# Designing a minibinder against a VapC toxin

The target is a bacterial VapC family toxin, part of a type II toxin-antitoxin system. Its binding site spans several helices and neighbouring loops, mixing hydrophobic, polar and charged side chains.

Target sequence: MSGKILLDTNAVIYALNGGLILPSADYSISIITEIELFSYSKLTDFERDNIKKLLSHFKILNISEEIKDMPIEIRKNYGIKLPDSIICATALVNDSILISNDKQLSKIDGLSVLSLENFLNE

Starting minibinder, 91 residues: DEERRLAREAYRRFREMEELPSDEERDRAYRRFARRYLRRFARFSRRTLFRIADYLMALMDEDDDDDLILFGRFTFFRFLRDIREYRRRRQ

Predicted complex (target, then binder):
Amino acid sequence: MSGKILLDTNAVIYALNGGLILPSADYSISIITEIELFSYSKLTDFERDNIKKLLSHFKILNISEEIKDMPIEIRKNYGIKLPDSIICATALVNDSILISNDKQLSKIDGLSVLSLENFLNE
Amino acid sequence: DEERRLAREAYRRFREMEELPSDEERDRAYRRFARRYLRRFARFSRRTLFRIADYLMALMDEDDDDDLILFGRFTFFRFLRDIREYRRRRQ
Repeated sequence: MSGKILLDTNAVIYALNGGLILPSADYSISIITEIELFSYSKLTDFERDNIKKLLSHFKILNISEEIKDMPIEIRKNYGIKLPDSIICATALVNDSILISNDKQLSKIDGLSVLSLENFLNE
Repeated sequence: DEERRLAREAYRRFREMEELPSDEERDRAYRRFARRYLRRFARFSRRTLFRIADYLMALMDEDDDDDLILFGRFTFFRFLRDIREYRRRRQ
């Protein structure tokens, strides 16, 4: 395992609510995940503070010039929704293992995907 | 199959909860759901619980409602935490 880990939105929410100890690693998220979390209309003040605390330990990766075409191709070739295609492209550009339970993402060429269950058991 | 059936039941309940107008009412509805289902779900492995979560998220994704999807994720992972606490008490 390379040590660079990108968490999808589901994995971040699990970490927030599960209270489980994440393994030591170089954690990152896409800017899309940050937007999704903070735009949630029913977010409590407690949850907002917990998100801020957790994300302070992660690198937040912007949509770079390097990934402009990649989400488009992923979306067209695999039928994946735009937010997920950006998250996958971010993992590819940054040589990260994507932590996701979505089995369909494993079909994407070059993308290393590990389920949350398997990641926690390593 | 039981996993998909339970996912559909959780989906129905979470959709009803999400529509309630206040945090207090949603919390009460959550606690009713947990009282009814916690023991049943606590018998599943973590692997099975994540499969049920995947089915549940797929159902919510079909609604194309971002708030419902996030509500469901937060609520089901709250429920996973409560399952873990229940198991610890039973040893």

Every verdict on binding here comes from scoring the interface of a predicted structure, so neither structures nor outcomes are measured. Each mutant is built on the template, meaning the best design so far, and every change is in the binder.

## Asp67Leu/Arg84Tyr

Problem: In binder helix 4, Asp67 hydrogen-bonds to target Ser41, while Arg84 bonds to the backbone of target Gly18 and rests against Leu20. What happens with leucine and tyrosine in their places?

Solution: The mutant underperforms in silico, and its placement on the target is uncertain. Lost hydrogen bonds may be responsible, but neither change is tested alone.

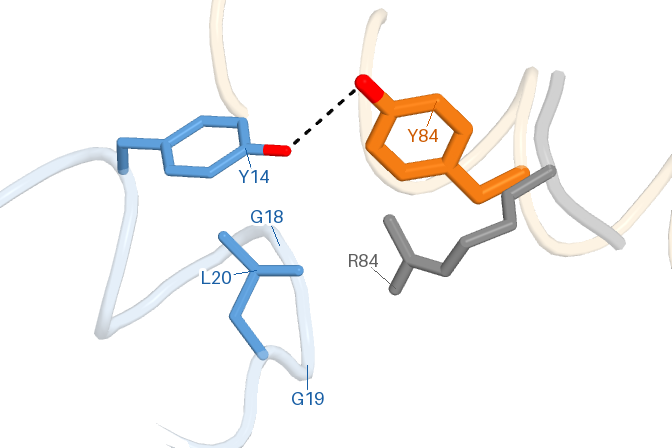
Arg84Tyr near target Tyr14, Gly18, Gly19 and Leu20, with the old side chain gray, the new one orange and target residues blue. Dashes in these pictures mark polar contacts in a single prediction; the text counts only contacts that most of the models share.

## Leu80Ser

Problem: Leu80, in binder helix 4, lies against target Tyr14. How does a small, polar serine compare?

Solution: This change is predicted to diminish binding. No reliable arrangement of the complex emerges, perhaps because serine offers the tyrosine ring too little hydrophobic surface.

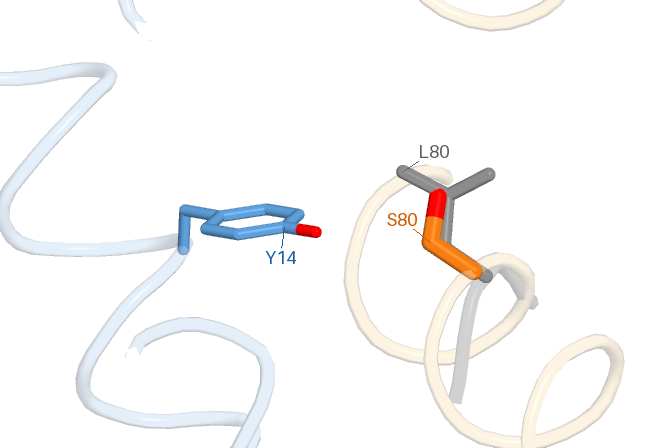
Leu80Ser beside target Tyr14.

## Phe74Ser

Problem: Phe74, in binder helix 4, contacts target Ile13, Leu16, Leu37 and Tyr40, with a backbone hydrogen bond to Asn17. What does serine do here?

Solution: The score is about level, so the template stays. Ser74 hydrogen-bonds to target Asn17, which may partly offset the lost packing.

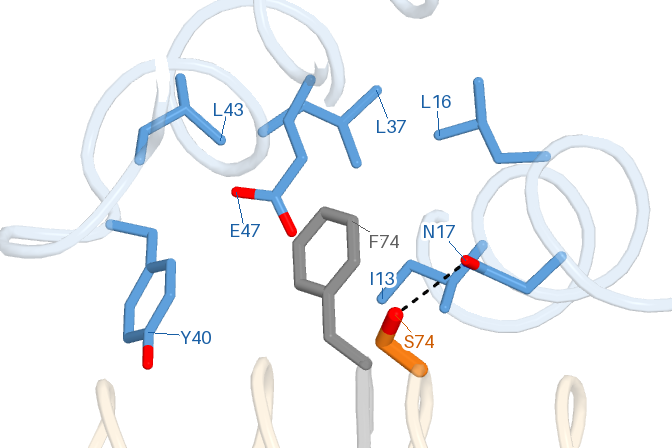
Phe74Ser among target Ile13, Leu16, Asn17, Leu37 and Tyr40.

## Phe71Gln

Problem: Binder Phe71, also in helix 4, leans on target Tyr40. What follows when an amide replaces its ring?

Solution: The mutant is inferior by the score and cannot be placed with confidence. Contact between the aromatic rings plausibly helps seat the helix.

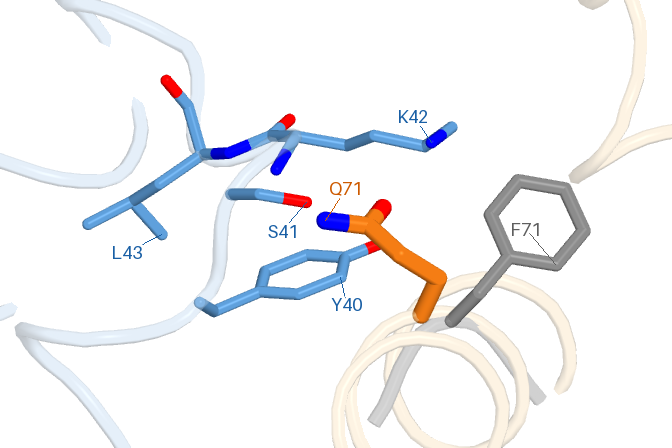
Phe71Gln, overlaid on the template's pose, near target Tyr40, Ser41, Lys42 and Leu43.

## Arg78Gln

Problem: Arg78, in binder helix 4, only grazes target Asn17. Does a switch to neutral glutamine matter?

Solution: It is predicted to diminish binding and leaves the binder's position in doubt. So faint a contact does not explain the result.

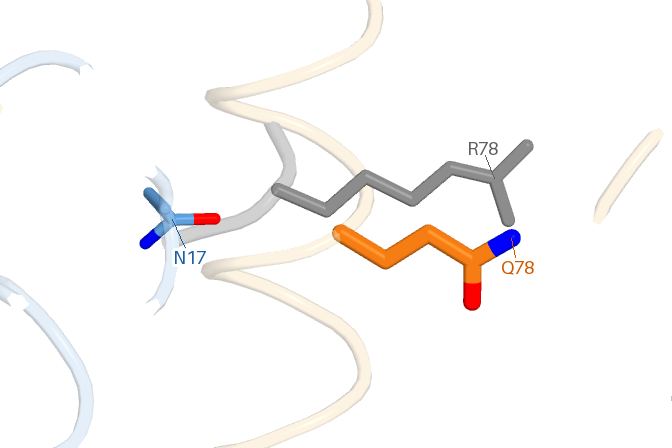
Arg78Gln beside target Asn17.

## Glu18Ala

Problem: Glu18, in binder helix 1, lies against target Lys42 and forms a salt bridge with it. What comes of trimming it to alanine?

Solution: Predicted binding is essentially unchanged, and the starting design remains the template. Ala18 hardly reaches the lysine, suggesting that the salt bridge contributes little overall.

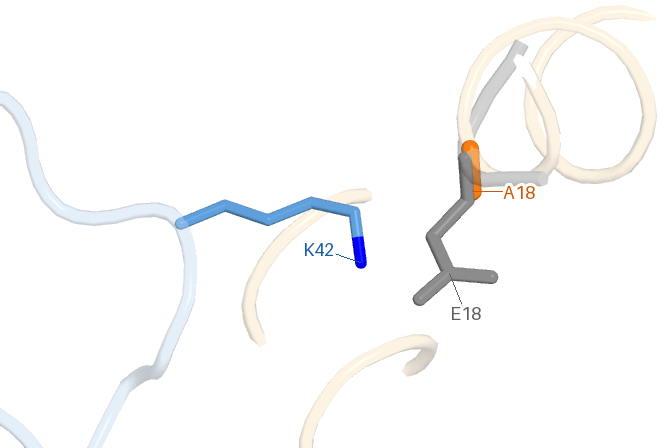
Glu18Ala beside target Lys42.

## Leu70Met

Problem: Leu70, in binder helix 4, touches target Tyr40. How does the longer, unbranched methionine fare?

Solution: It outperforms the template in silico and is carried forward. Met70 keeps target Tyr40 and also reaches Thr9, Ile13 and Leu37. Its flexible chain probably fits this largely hydrophobic patch well enough to outweigh the loss of backbone hydrogen bonds at binder Asp67 and Phe74.

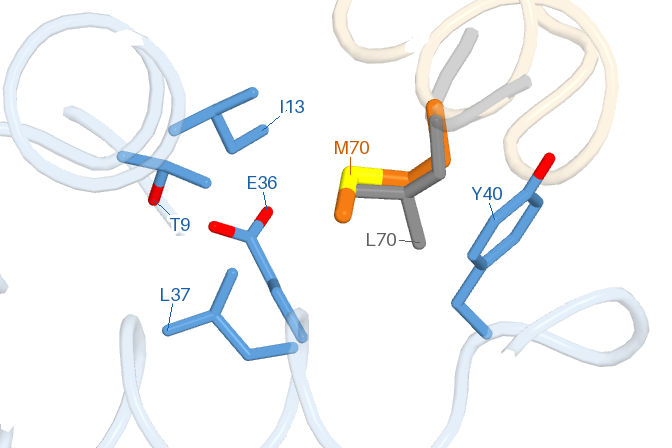
Leu70Met among target Thr9, Ile13, Glu36, Leu37 and Tyr40.

## Phe74Met/Arg81Ser

Problem: In the new template, Phe74 contacts target Ile13, Leu16, Tyr40, Leu43 and Glu47. Further along binder helix 4, Arg81 touches target Asn17. What do methionine and serine do together?

Solution: The mutant roughly ties by the score and is set aside. Met74 retains target Ile13, Tyr40 and Glu47, while Ser81 hydrogen-bonds to the backbone of target Asn17. Gains and losses may cancel.

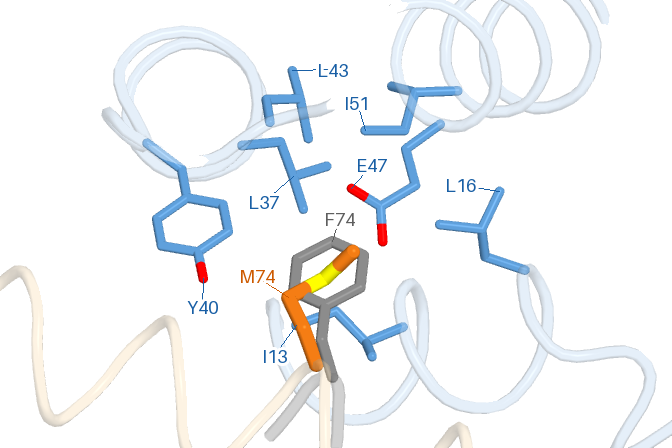
Phe74Met near target Ile13, Leu16, Tyr40, Leu43 and Glu47.

## Arg26Leu

Problem: Arg26, in binder helix 2, touches target Lys42, bringing positive charges close together. What is the effect of an uncharged leucine?

Solution: Performance in silico is much the same, and the template stands. Leu26 still touches the lysine, but binder Glu18 loses its salt bridge, possibly offsetting any relief from repulsion.

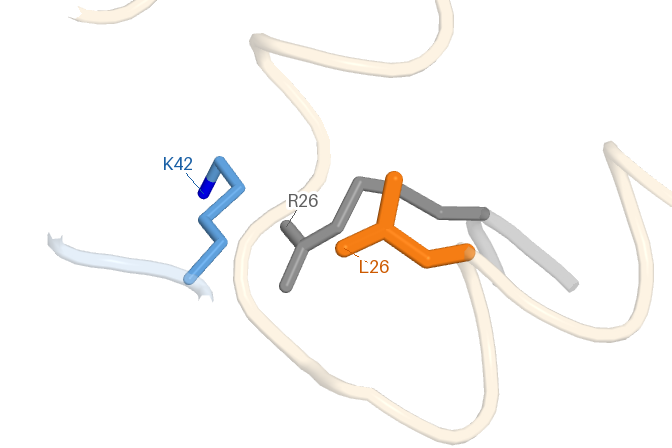
Arg26Leu beside target Lys42.

## Phe50Gly/Arg81Tyr

Problem: Phe50, in binder helix 3, sits against target Tyr14, Leu116 and Glu117, and binder Arg81 meets target Asn17. What if the first loses a ring and the second gains one?

Solution: The pair is predicted to diminish binding. Gly50 makes no lasting contact, while Tyr81 touches target Asn17 and Gly18. Glycine is the likelier cause, since it removes packing and tends to destabilize helices, but its effect is not isolated.

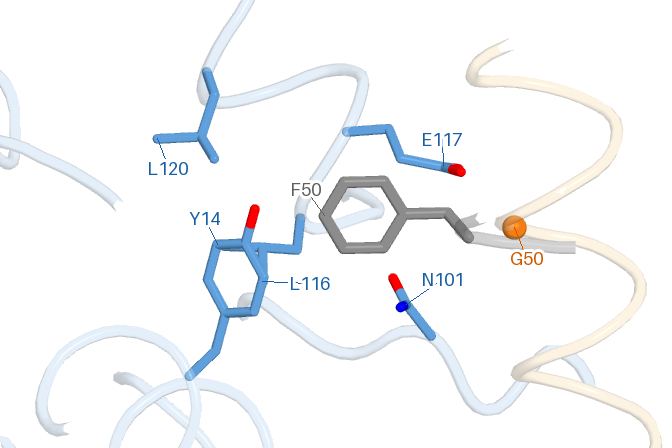
Phe50Gly near target Tyr14, Leu116, Glu117 and Leu120.

## Arg26Phe/Met70Phe

Problem: Binder Arg26 adjoins target Lys42, and binder Met70 spans target Thr9, Ile13, Leu37 and Tyr40. How does phenylalanine serve at both positions?

Solution: By the score, this mutant is inferior. Phe26 has no stable hold on the target, and Phe70 trades target Leu37 for Glu36. A rigid ring may fit less well than methionine, though either change could be responsible.

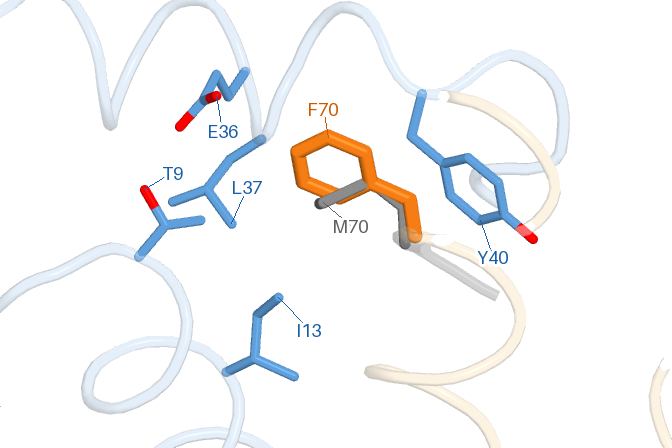
Met70Phe among target Thr9, Ile13, Glu36, Leu37 and Tyr40.

## Phe74Leu/Phe77Met

Problem: Binder Phe74 covers target Ile13, Leu16, Tyr40, Leu43 and Glu47. A helical turn away, binder Phe77 meets target Asn10, Ile13, Tyr14 and Asn17. What happens when both become nonaromatic?

Solution: The mutant underperforms in silico. Leu74 keeps only target Ile13 and Tyr40, and Met77 loses target Asn10. Reduced packing may contribute, although the earlier tolerance of Ser74 argues against a simple size rule.

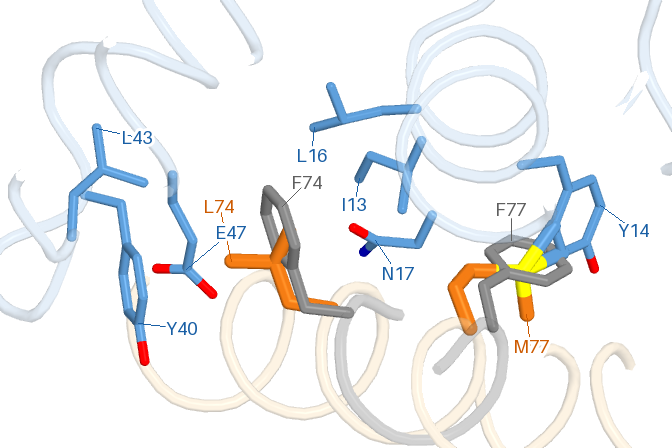
Phe74Leu/Phe77Met near target Ile13, Tyr14, Leu16, Asn17 and Tyr40.

## Phe79Leu

Problem: Phe79, in binder helix 4, has no persistent contact with the target. Does leucine make a difference?

Solution: Predicted binding holds steady, and the change is not kept. Leu79 also stays clear of the target, which probably explains the tie. Salt bridges appear from binder Arg46 and Asp61 to target Glu117 and Lys81, respectively, without evident benefit.

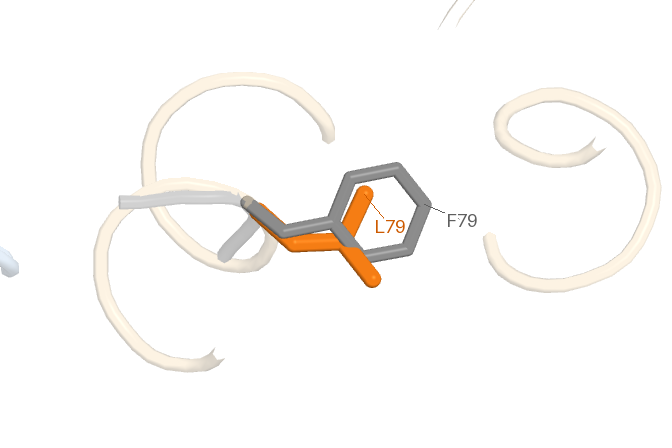
Phe79Leu, with no target residue near enough to draw.

## Phe74Leu/Arg81Thr

Problem: Binder Phe74 occupies the patch around target Ile13, Leu16 and Tyr40, while binder Arg81 rests on target Asn17. What should we expect from leucine paired with threonine?

Solution: The combination is inferior by the score. Thr81 hydrogen-bonds to the backbone of target Asn17 and Gly18, but Leu74 again touches only target Ile13 and Tyr40. Both mutants carrying Leu74 underperform, which casts suspicion on its branched shape without isolating it.

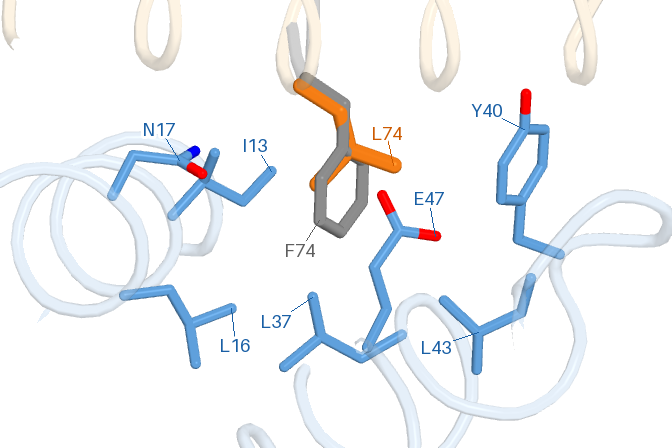
Phe74Leu near target Ile13, Leu16, Tyr40, Leu43 and Glu47.

## Phe77Val/Arg78Ser

Problem: Binder Phe77 contacts target Asn10, Ile13, Tyr14 and Asn17, and binder Arg78 just brushes that same Asn17. What results from shrinking both?

Solution: The mutant is on a par with the template in silico and is not adopted. Val77 keeps target Ile13, Tyr14 and Asn17, which may be packing enough. Ser78 makes no lasting contact, so arginine is not essential there in this setting.

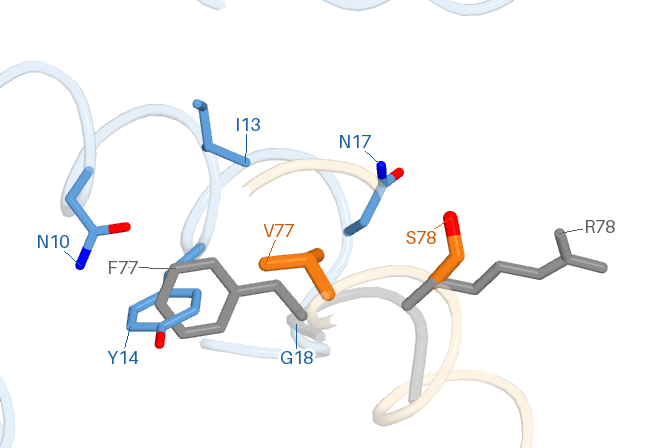
Phe77Val/Arg78Ser near target Asn10, Ile13, Tyr14, Asn17 and Gly18.

## Ala53Phe

Problem: Ala53, in binder helix 3, has no consistent contact with the target. What does a bulky phenylalanine do there?

Solution: It is predicted to boost binding and joins Met70 in the template. Phe53 reaches target Asn10, and binder Phe74 regains its backbone hydrogen bond to target Asn17. The ring likely fills space that alanine leaves empty.

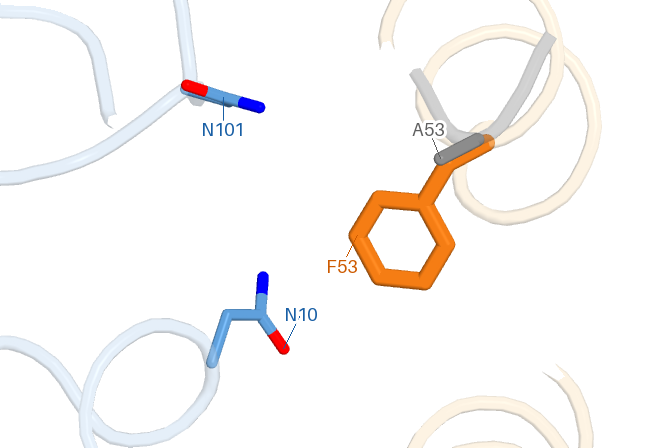
Ala53Phe near target Asn10 and Asn101.

## Glu18Asn/Met60Ile

Problem: Binder Glu18 forms a salt bridge with target Lys42, while Met60, in binder helix 3, has no regular target partner. How do asparagine and isoleucine compare?

Solution: The mutant is far superior by the score and becomes the template. Asn18 hydrogen-bonds to target Lys42, which also gains a salt bridge from binder Asp67 and packing from binder Phe71. Binder Arg46 reaches target Leu120, although binder Met70 loses target Thr9 and Ile13. Removing the glutamate may free the lysine for new partners, and Ile60, still off the interface, may adjust the binder's own packing. Neither change can take sole credit.

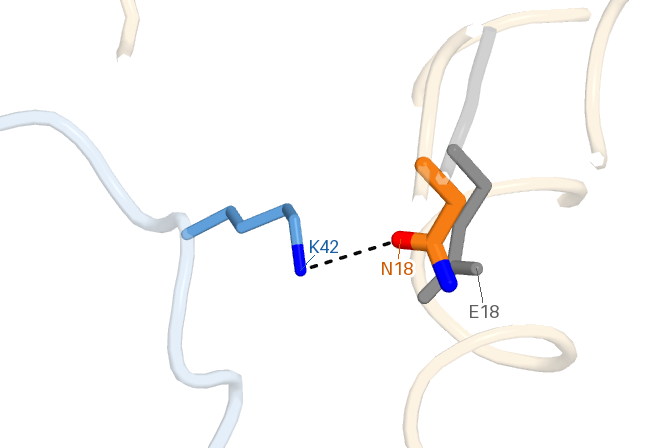
Glu18Asn beside target Lys42.

## Glu18Asn/Ala53Phe/Met60Ile/Leu70Met

The best design overall carries these four changes. It far outperforms the starting design in silico, and its interface is predicted with confidence.

Final sequence: DEERRLAREAYRRFREMNELPSDEERDRAYRRFARRYLRRFARFSRRTLFRIFDYLMALIDEDDDDDLIMFGRFTFFRFLRDIREYRRRRQ

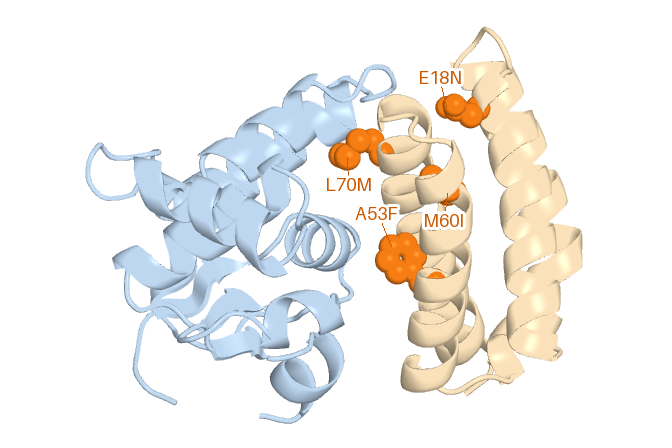
The whole final complex, with the target pale blue, the binder pale orange and the side chains of Glu18Asn/Ala53Phe/Met60Ile/Leu70Met as orange spheres.

What, then, does this target want? The predictions favor hydrophobic side chains along binder helix 4: flexible Met70 against target Leu37 and Tyr40, aromatic Phe71 beside target Tyr40, and Leu80 on target Tyr14. Binder Phe74 and Phe77 make broad contacts, yet position 74 tolerates serine, and Met74 and Val77 are each tolerated within a paired change. On binder helix 3, the predictions favor a ring at position 53 reaching target Asn10, and probably keeping Phe50 against target Tyr14 and Leu116.

Among the polar contacts, the favored design pairs target Lys42 with neutral Asn18 and acidic Asp67 of the binder, an arrangement seen alongside binder Ile60. It also keeps Arg84 bonded to the target backbone.

In the binder, the predictions argue against Phe71Gln, Leu80Ser and, for unclear reasons, Arg78Gln. On the weaker evidence of paired changes, they also disfavor Gly50, Leu74, phenylalanines at both 26 and 70, and replacing Asp67 and Arg84 together with more hydrophobic residues.